# Reshaping a minibinder against an ArnR1-like winged helix-turn-helix protein

A phenylalanine, flanked by a lysine and a proline, marks a loop in the binding site of the target, an ArnR1-like winged helix-turn-helix domain-containing protein. Much of the remaining site is helical, mixing nonpolar side chains with charged ones.

Target sequence: MVKVITELEKTILLSALILTRGNTKKLFKEDEIVLKFPMRQRKTVRRFVKKLVKEGYLVESSGKNYRLSEEGLKIATRLLHEGGTFV

Starting 90-residue minibinder: MKKRKYSSKEILSSLREAKKIIEKIEKNPNKDKEIEKLLKLLEEIIRQYGLDIDFENFKKKVEASKGDLSIYQMKIHVEALIVYYEIEEQ

Structure prediction before any mutation:
């Protein structure tokens, strides 16, 4: 069952792909994602990071560390090449 | 042996050019000529490499956008493509 991925969720997943270079075992801090976004969007981006964990595309570890799940990497890679928009 | 028409190096060269144009637009969002160059280059990249991307919807968003967010999101997409093809170059 595939949920509709919003453009902001897509951008967050692609940012995680950039940070990890596709390594699903590499951890990153929330702020390594959030601070890439314009200041006015950062509160919303933090909320969407949590949403992506709930959806199973990111995995949260202690200390606000995250990694891409295998499913998150699969979706991010698909969004690069299929049906998506440059947004 | 014959593979795809374009190597990862050629794709990367085009993507890096697109990123430079995006960075210029970020510094000065009223540069209509740079936006036009970007849209033309992205259309060529999508067509040449067979990317299934809704370019017309993206173009509408960029043209209608007062917002730096659309440009920023495009920069992230282009950067992610660069990382993807860099990994393939290995």
């Amino acid at each position: 069952m595939v949920k509709v991925i919003t453009e902001l969720e897509k951008t967050i997943l692609l940012s995680a792909l950039i940070l990890t270079r596709g390594n699903t075992k590499k951890l990153f801090k929330e702020d390594e994602i959030v601070l890439k976004f314009p200041m006015r969007q950062r509160k919303t981006v933090r909320r969407f990071v949590k949403k992506l964990v709930k959806e199973g595309y990111l995995v949260e570890s202690s200390g606000k560390n995250y990694r891409l799940s295998e499913e998150g990497l699969k979706i991010a890679t698909r969004l690069l090449h299929e049906g998506g928009t440059f947004v | 042996m014959k593979k795809r028409k374009y190597s990862s190096k050629e794709i990367l060269s085009s993507l890096r050019e697109a990123k430079k144009i995006i960075e210029k637009i970020e510094k000065n969002p009223n540069k209509d000529k740079e936006i036009e160059k970007l849209l033309k280059l992205l259309e060529e990249i999508i067509r040449q490499y067979g990317l299934d991307i809704d370019f017309e919807n993206f173009k509408k968003k960029v043209e209608a956008s007062k917002g730096d967010l659309s440009i920023y999101q495009m920069k992230i997409h282009v950067e992610a493509l660069i990382v993807y093809y860099e990994i393939e170059e290995q």

All structures and binding outcomes described here were computed, and none was measured.

The starting binder relied mainly on helix 4. Its L69 and Y72 met the target stretch from K36 to Q41, while I76, H77 and A80 gathered around target L14. Farther along, binder L81 and Y84 lay against target L80, and binder E86 formed a salt bridge with target R21. All substitutions below are in the binder, and the starting design was the first running best.

## Design 1: L69A+A80K

The L69A+A80K variant fell far short of the running best in predicted binding. It could not be placed reliably on the target, so its contacts are unknown. Previously, L69 had touched target Q41, and A80 had nestled against target L14 and I18. A long, charged lysine probably suited that nonpolar patch poorly, although shortening L69 may also have mattered.

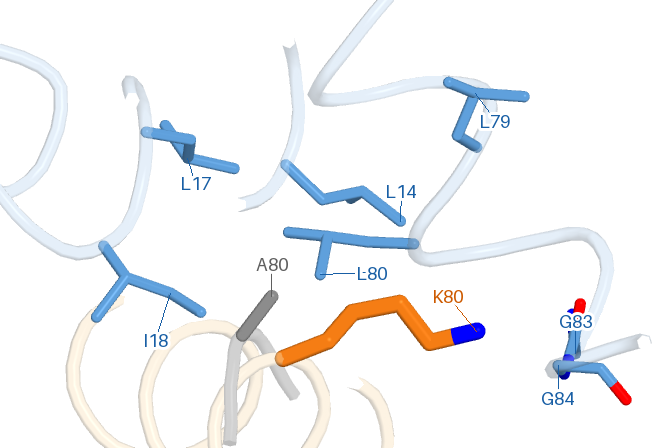
A80K near target L14, I18 and L80, with the old side chain gray, the new one orange and target residues blue. Each close-up shows one of several predicted models, with close polar atoms joined by dashes; only those that persist from model to model count as bonds in the text.

## Design 2: I53T+F58Y+A80V

With I53T+F58Y+A80V, modelled binding dropped sharply. Again, no trustworthy arrangement emerged. Loop residue I53 had grazed target L80, and F58 in helix 3 had rested on target F86. Both became more polar, while position 80 gained a branched side chain. Together with design 1, this suggested limited room at position 80 without proving it.

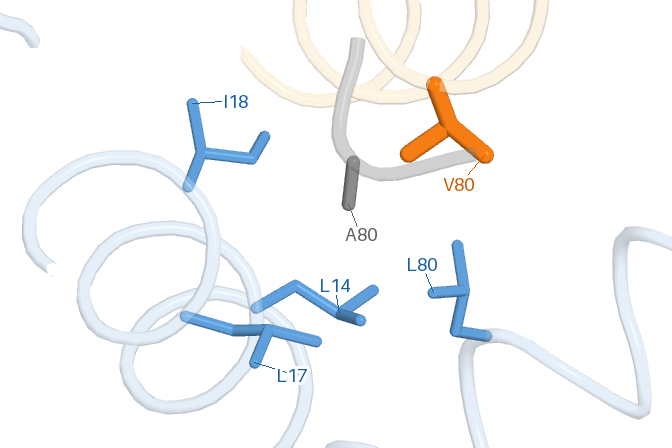
A80V with target L14, L17, I18 and L80.

## Design 3: L69M+Y72L

According to the structural model, L69M+Y72L increased binding. Early in helix 4, M69 kept the contact with target Q41 and also reached F37 and P38. L72 stayed on target F37, giving up the tyrosine's packing against K36 and P38 and its hydrogen bond to the K36 backbone. Flexible methionine beside a smaller leucine may have fitted this nonpolar loop better. Both substitutions were carried forward in the new running best.

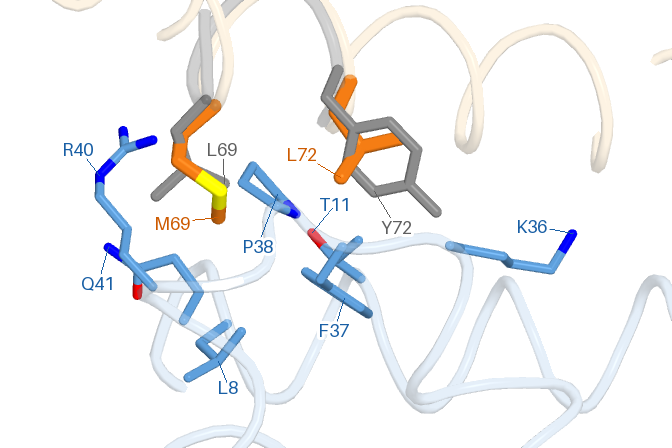
L69M+Y72L beside target K36, F37, P38 and Q41.

## Design 4: K61R+I76Y

The binder bearing K61R+I76Y was predicted to engage the target far less tightly than the running best. In helix 3, R61 preserved the salt bridge to target E7 but approached the like charge of target K10. I76 had covered target T11 and L14; tyrosine left L14 for S15, I18 and K36, hydrogen bonding to the K36 backbone. Binder M69 also slipped off target F37 and P38, suggesting that the ring disturbed the seating of the helix.

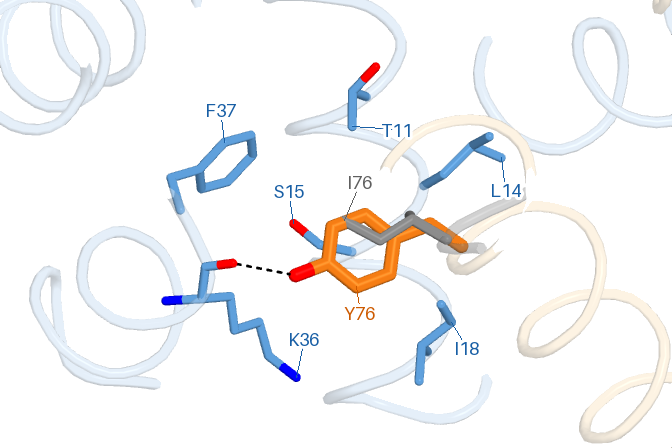
I76Y among target T11, L14, S15, I18 and K36.

## Design 5: D54E+V83M+E86Y

When D54E+V83M+E86Y was applied, binding was expected to weaken. Loop position 54 remained marginal to the interface. Late in helix 4, M83 kept valine's contacts with target L17 and R21 but lost I18, and neutral Y86 could not replace the salt bridge to target R21. Either loss could explain the decline.

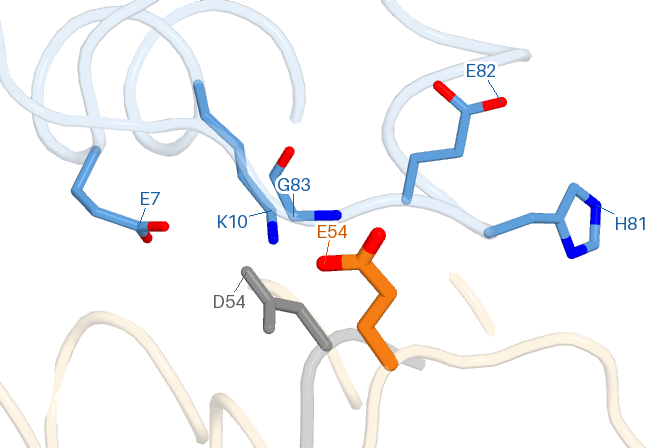
D54E near target H81, E82 and G83.

## Design 6: I46F+Q73H

Set side by side, I46F+Q73H and the running best were predicted to bind about equally. F46 brought a previously unengaged helix 2 position onto target F86. H73 kept glutamine's packing on target T11, added a hydrogen bond to it and reached E7. Binder H77 gained contacts with target K10 and F86 but stopped packing on L80. The changes may have offset each other, and the pair was not kept.

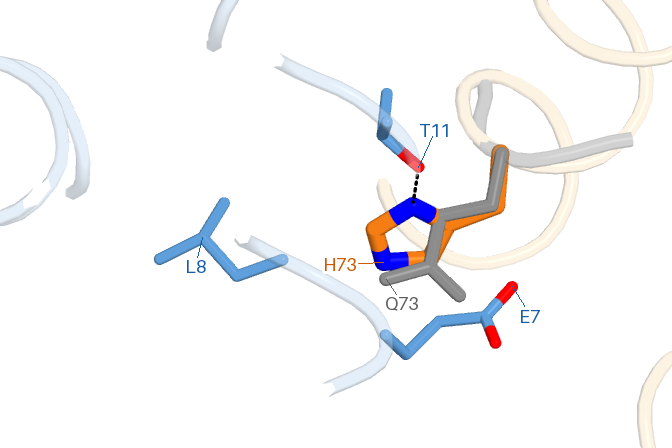
Q73H with target E7, L8 and T11.

## Design 7: R4P+Q73S+I76W

In computed binding, R4P+Q73S+I76W greatly underperformed the running best. Loop position 4 made no lasting target contact in either form, and the shorter S73 only brushed target T11. Like the earlier tyrosine, W76 abandoned target L14, this time reaching K36 and F37. A large aromatic group seemed unable to sit where isoleucine had.

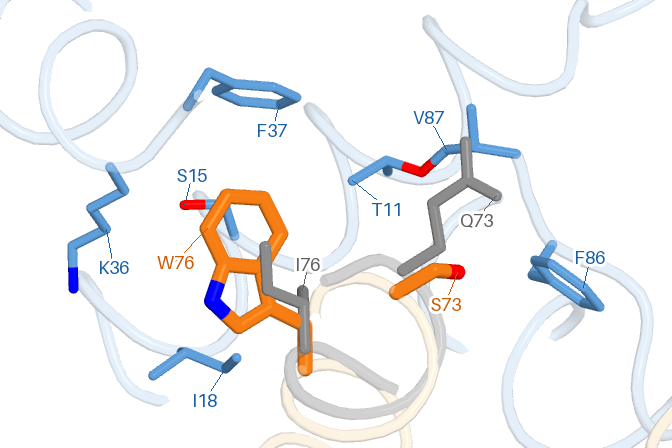
Q73S+I76W near target T11, K36, F37 and F86.

## Design 8: H77Q+A80G+I87R

On introducing H77Q+A80G+I87R, binding fell, per the model. Q77 retained the hydrogen bond to the target L80 backbone but lost histidine's packing on L14 and L80. G80 gave up alanine's close fit against target L14 and I18, and glycine also tends to destabilize helices. Position 87 moved from target R21 to G22, where arginine bonded to the backbone. Thinner central packing plausibly outweighed that gain.

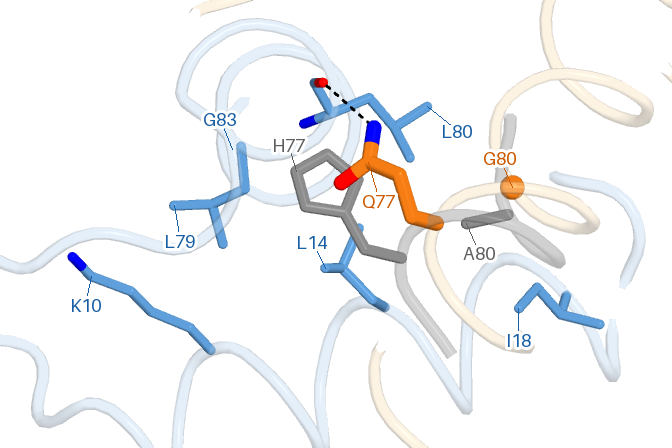
H77Q+A80G with target K10, L14, I18 and L80.

## Design 9: L51F+D52M

The structural model indicated that L51F+D52M left binding essentially unaffected. Neither leucine nor phenylalanine at loop position 51 held onto the target. D52 had skimmed target H81 and E82, and M52 merely skimmed L80 and H81. The added nonpolar surface apparently found little to cover, and the running best stayed.

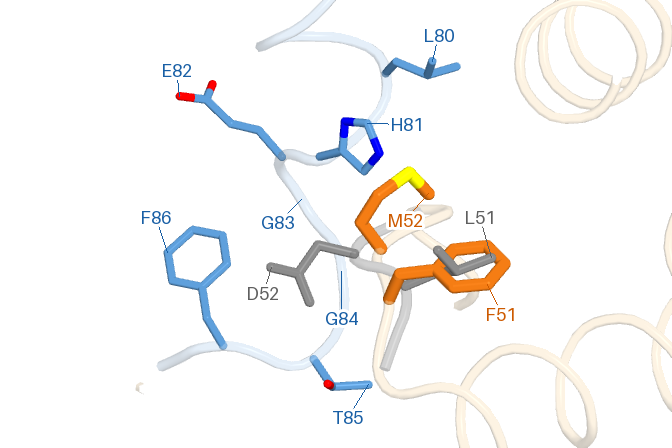
L51F+D52M beside the target stretch from L80 to F86.

## Design 10: Q73R+H77F+E86L

The binder carrying Q73R+H77F+E86L was modelled as holding the target much less tightly than the running best. R73 traded target T11 for a salt bridge with E7. F77, whose ring lacks histidine's nitrogens, lost the hydrogen bond to the target L80 backbone along with the L14 contact. L86 forfeited the salt bridge to target R21. The new charge pair apparently could not compensate.

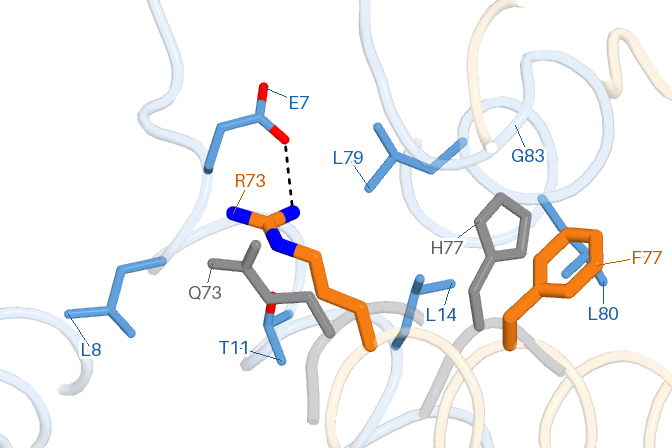
Q73R+H77F with target E7, T11, L14 and L80.

## Design 11: D52N+D68E+L81G

With D52N+D68E+L81G in place, the hold on the target was predicted to loosen. Loop residue N52 gained a backbone-to-backbone hydrogen bond with target G83. In helix 4, however, E68 lay against target P38 instead of pairing with R40 as aspartate had, and G81 lost most of leucine's contact with target L80. Conserving a charge evidently did not guarantee conserving its salt bridge.

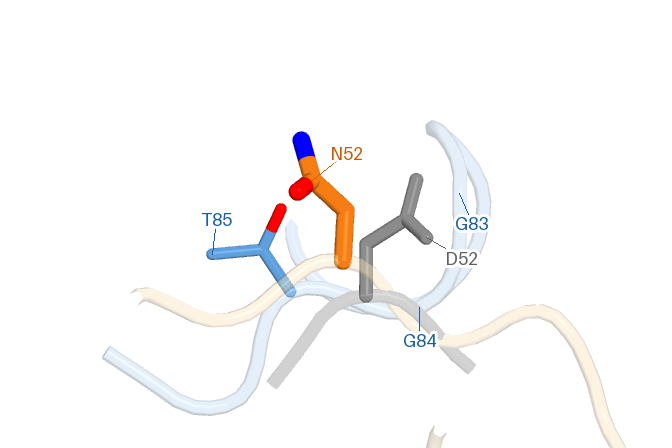
D52N near target G83, G84 and T85, with the old binder superimposed on the new pose.

## Design 12: I76M+L81K

Against the running best, I76M+L81K came out as the weaker predicted binder. M76 kept target T11 but exchanged L14 for S15 and I18, so even a nonaromatic replacement could lose that contact. K81 still lay on target L80 and now bonded to its backbone, while binder H77 lost its own bond and packing there. Lysine may have displaced the histidine.

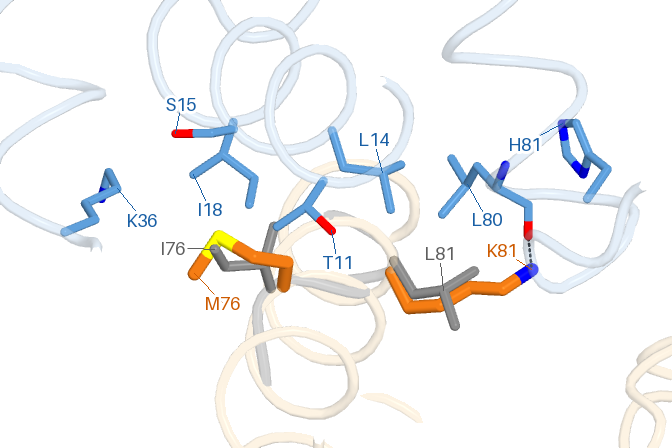
I76M+L81K with target T11, L14, I18 and L80.

## Design 13: D54Y+I76Y

The D54Y+I76Y variant trailed the running best in modelled binding. Position 54, previously just grazing target E82, settled against G83 and G84. Y76 again left target L14 and bonded to the K36 backbone. Seeing this with a different companion substitution strengthened the inference that tyrosine fitted position 76 poorly.

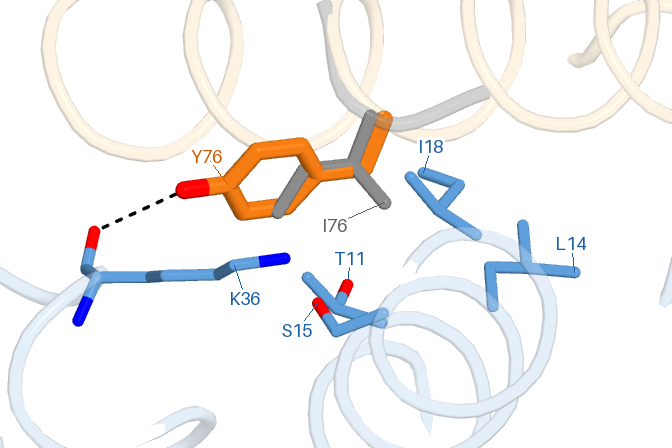
I76Y beside target T11, L14, I18 and K36.

## Design 14: R4M+H77F+E86Q

R4M+H77F+E86Q sent computed binding steeply down. Position 4 remained uninvolved. F77 left target L14 and L80, making only glancing contact with G83, G84 and F86. Q86 hydrogen bonded to target R21 but lacked glutamate's charge. Both helix 4 changes were plausible causes, and their shares could not be separated.

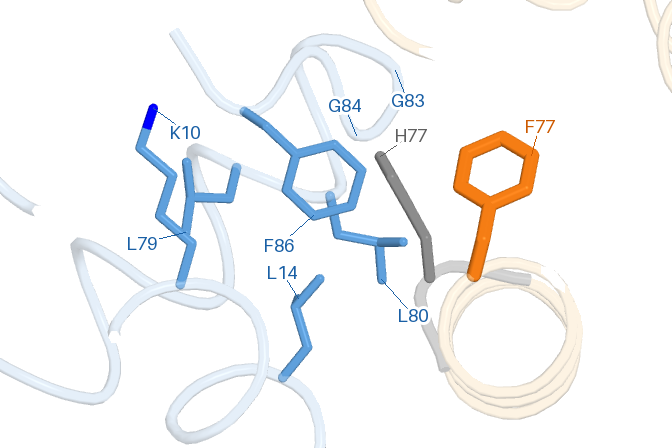
H77F with target L14, L80, G83, G84 and F86.

## Design 15: F58H+I76T+I87R

According to the model, F58H+I76T+I87R strengthened binding. Compact T76, branched like isoleucine, preserved the packing on target T11 and L14. R87 stayed against target R21 and added a hydrogen bond to its backbone. F58 had made no persistent contact in the running best, whereas H58 brushed target E7 and K10. Binder H77 also gained packing and a hydrogen bond with target K10. Polar additions around an intact center may explain the gain, but no substitution could be credited alone. All three entered the new running best.

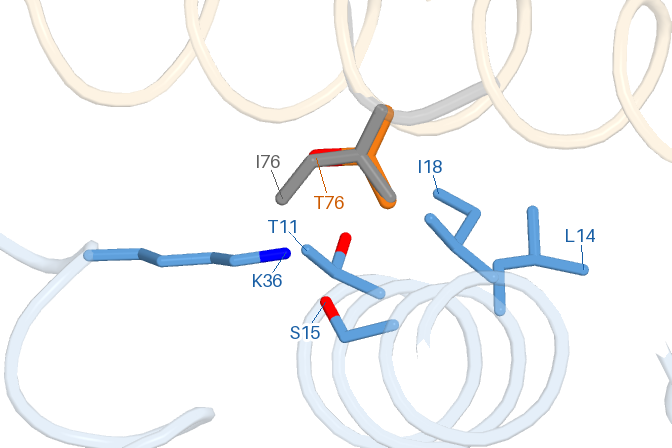
I76T with target T11, L14, S15 and I18.

## Design 16: D52E+M69R

The binder with D52E+M69R was expected to grip the target less tightly than the running best. E52 remained peripheral, near target H81. R69 kept target Q41 but lost methionine's contacts with F37 and P38, consistent with that nonpolar patch preferring an uncharged partner.

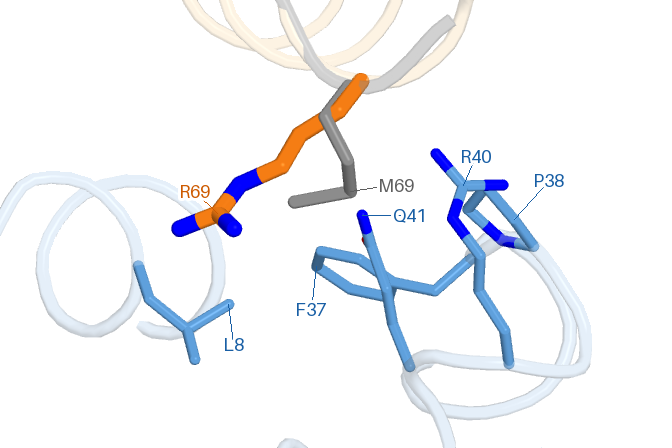
M69R near target F37, P38, R40 and Q41.

## Design 17: I53L+E86M

Applying I53L+E86M was predicted to weaken the interaction. Loop position 53 shifted its faint contact from target L80 and H81 to G83. M86 lost the salt bridge to target R21 and found no replacement. That loss was a likely contributor, although binder D54 also came close to the like-charged target E7.

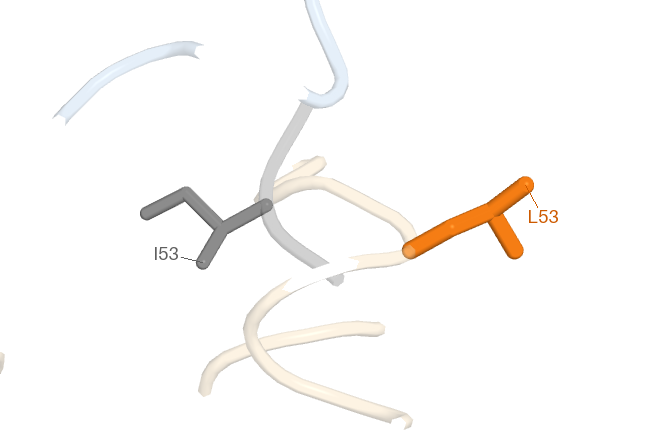
I53L with the old binder superimposed on the new pose and no target residue near enough to draw.

## Design 18: D54N+K60R+H77F

Compared with the running best, D54N+K60R+H77F bound more weakly in the model. N54 moved from target G83 to E82 and formed a backbone hydrogen bond with target H81, while position 60 in helix 3 stayed unengaged. F77 retained only packing on target L80, losing L14 and the hydrogen bonds to K10 and the L80 backbone. Phenylalanine again seemed a poor stand-in for histidine.

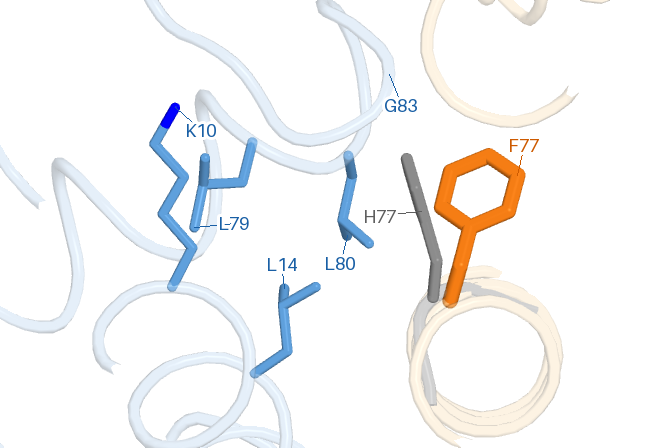
H77F with target K10, L14, L79 and L80.

## What this target wants from a binder

Design 15 was the overall best, combining L69M+Y72L with F58H+I76T+I87R. Its predicted binding was far better than that of the starting design, and its interface was modelled with confidence.

Final sequence: MKKRKYSSKEILSSLREAKKIIEKIEKNPNKDKEIEKLLKLLEEIIRQYGLDIDFENHKKKVEASKGDMSILQMKTHVEALIVYYEREEQ

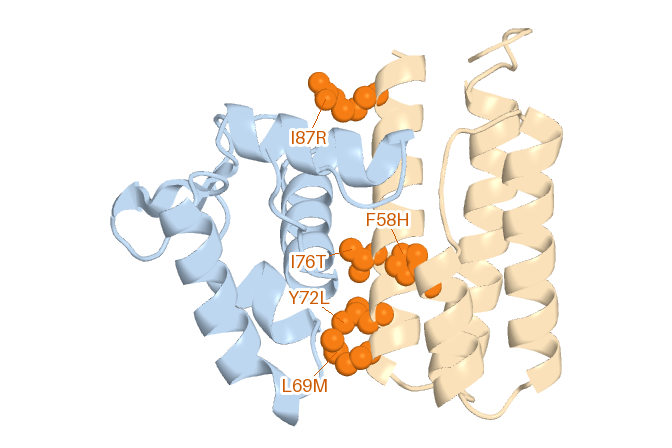
The final complex, with the target pale blue, the binder pale orange and side chains that differ from the start as orange spheres.

The predictions favored an interface carried by binder helix 4, although grouped substitutions made each positional preference an inference. At the center, they favored compact threonine or isoleucine at 76 against target T11 and L14, and alanine at 80 against target L14 and I18. Histidine at 77 combined packing with hydrogen bonds to target K10 and the L80 backbone.

Around that center, they favored nonpolar contacts: binder M69 and L72 on the target F37 loop, binder L81 and Y84 on target L80, and binder V83 on target L17 and I18. Charged side chains suited the ends, with binder D68 pairing with target R40, and binder E86 and R87 engaging the side chain and backbone of target R21, respectively.

The predictions disfavored designs with long or aromatic residues at 76, replacements for H77 or A80, alanine or arginine at 69, glycine or lysine at 81, or a neutral residue at 86. No design altering binder loop positions 51 to 54 improved predicted binding, and new contacts there never made up for losses along helix 4.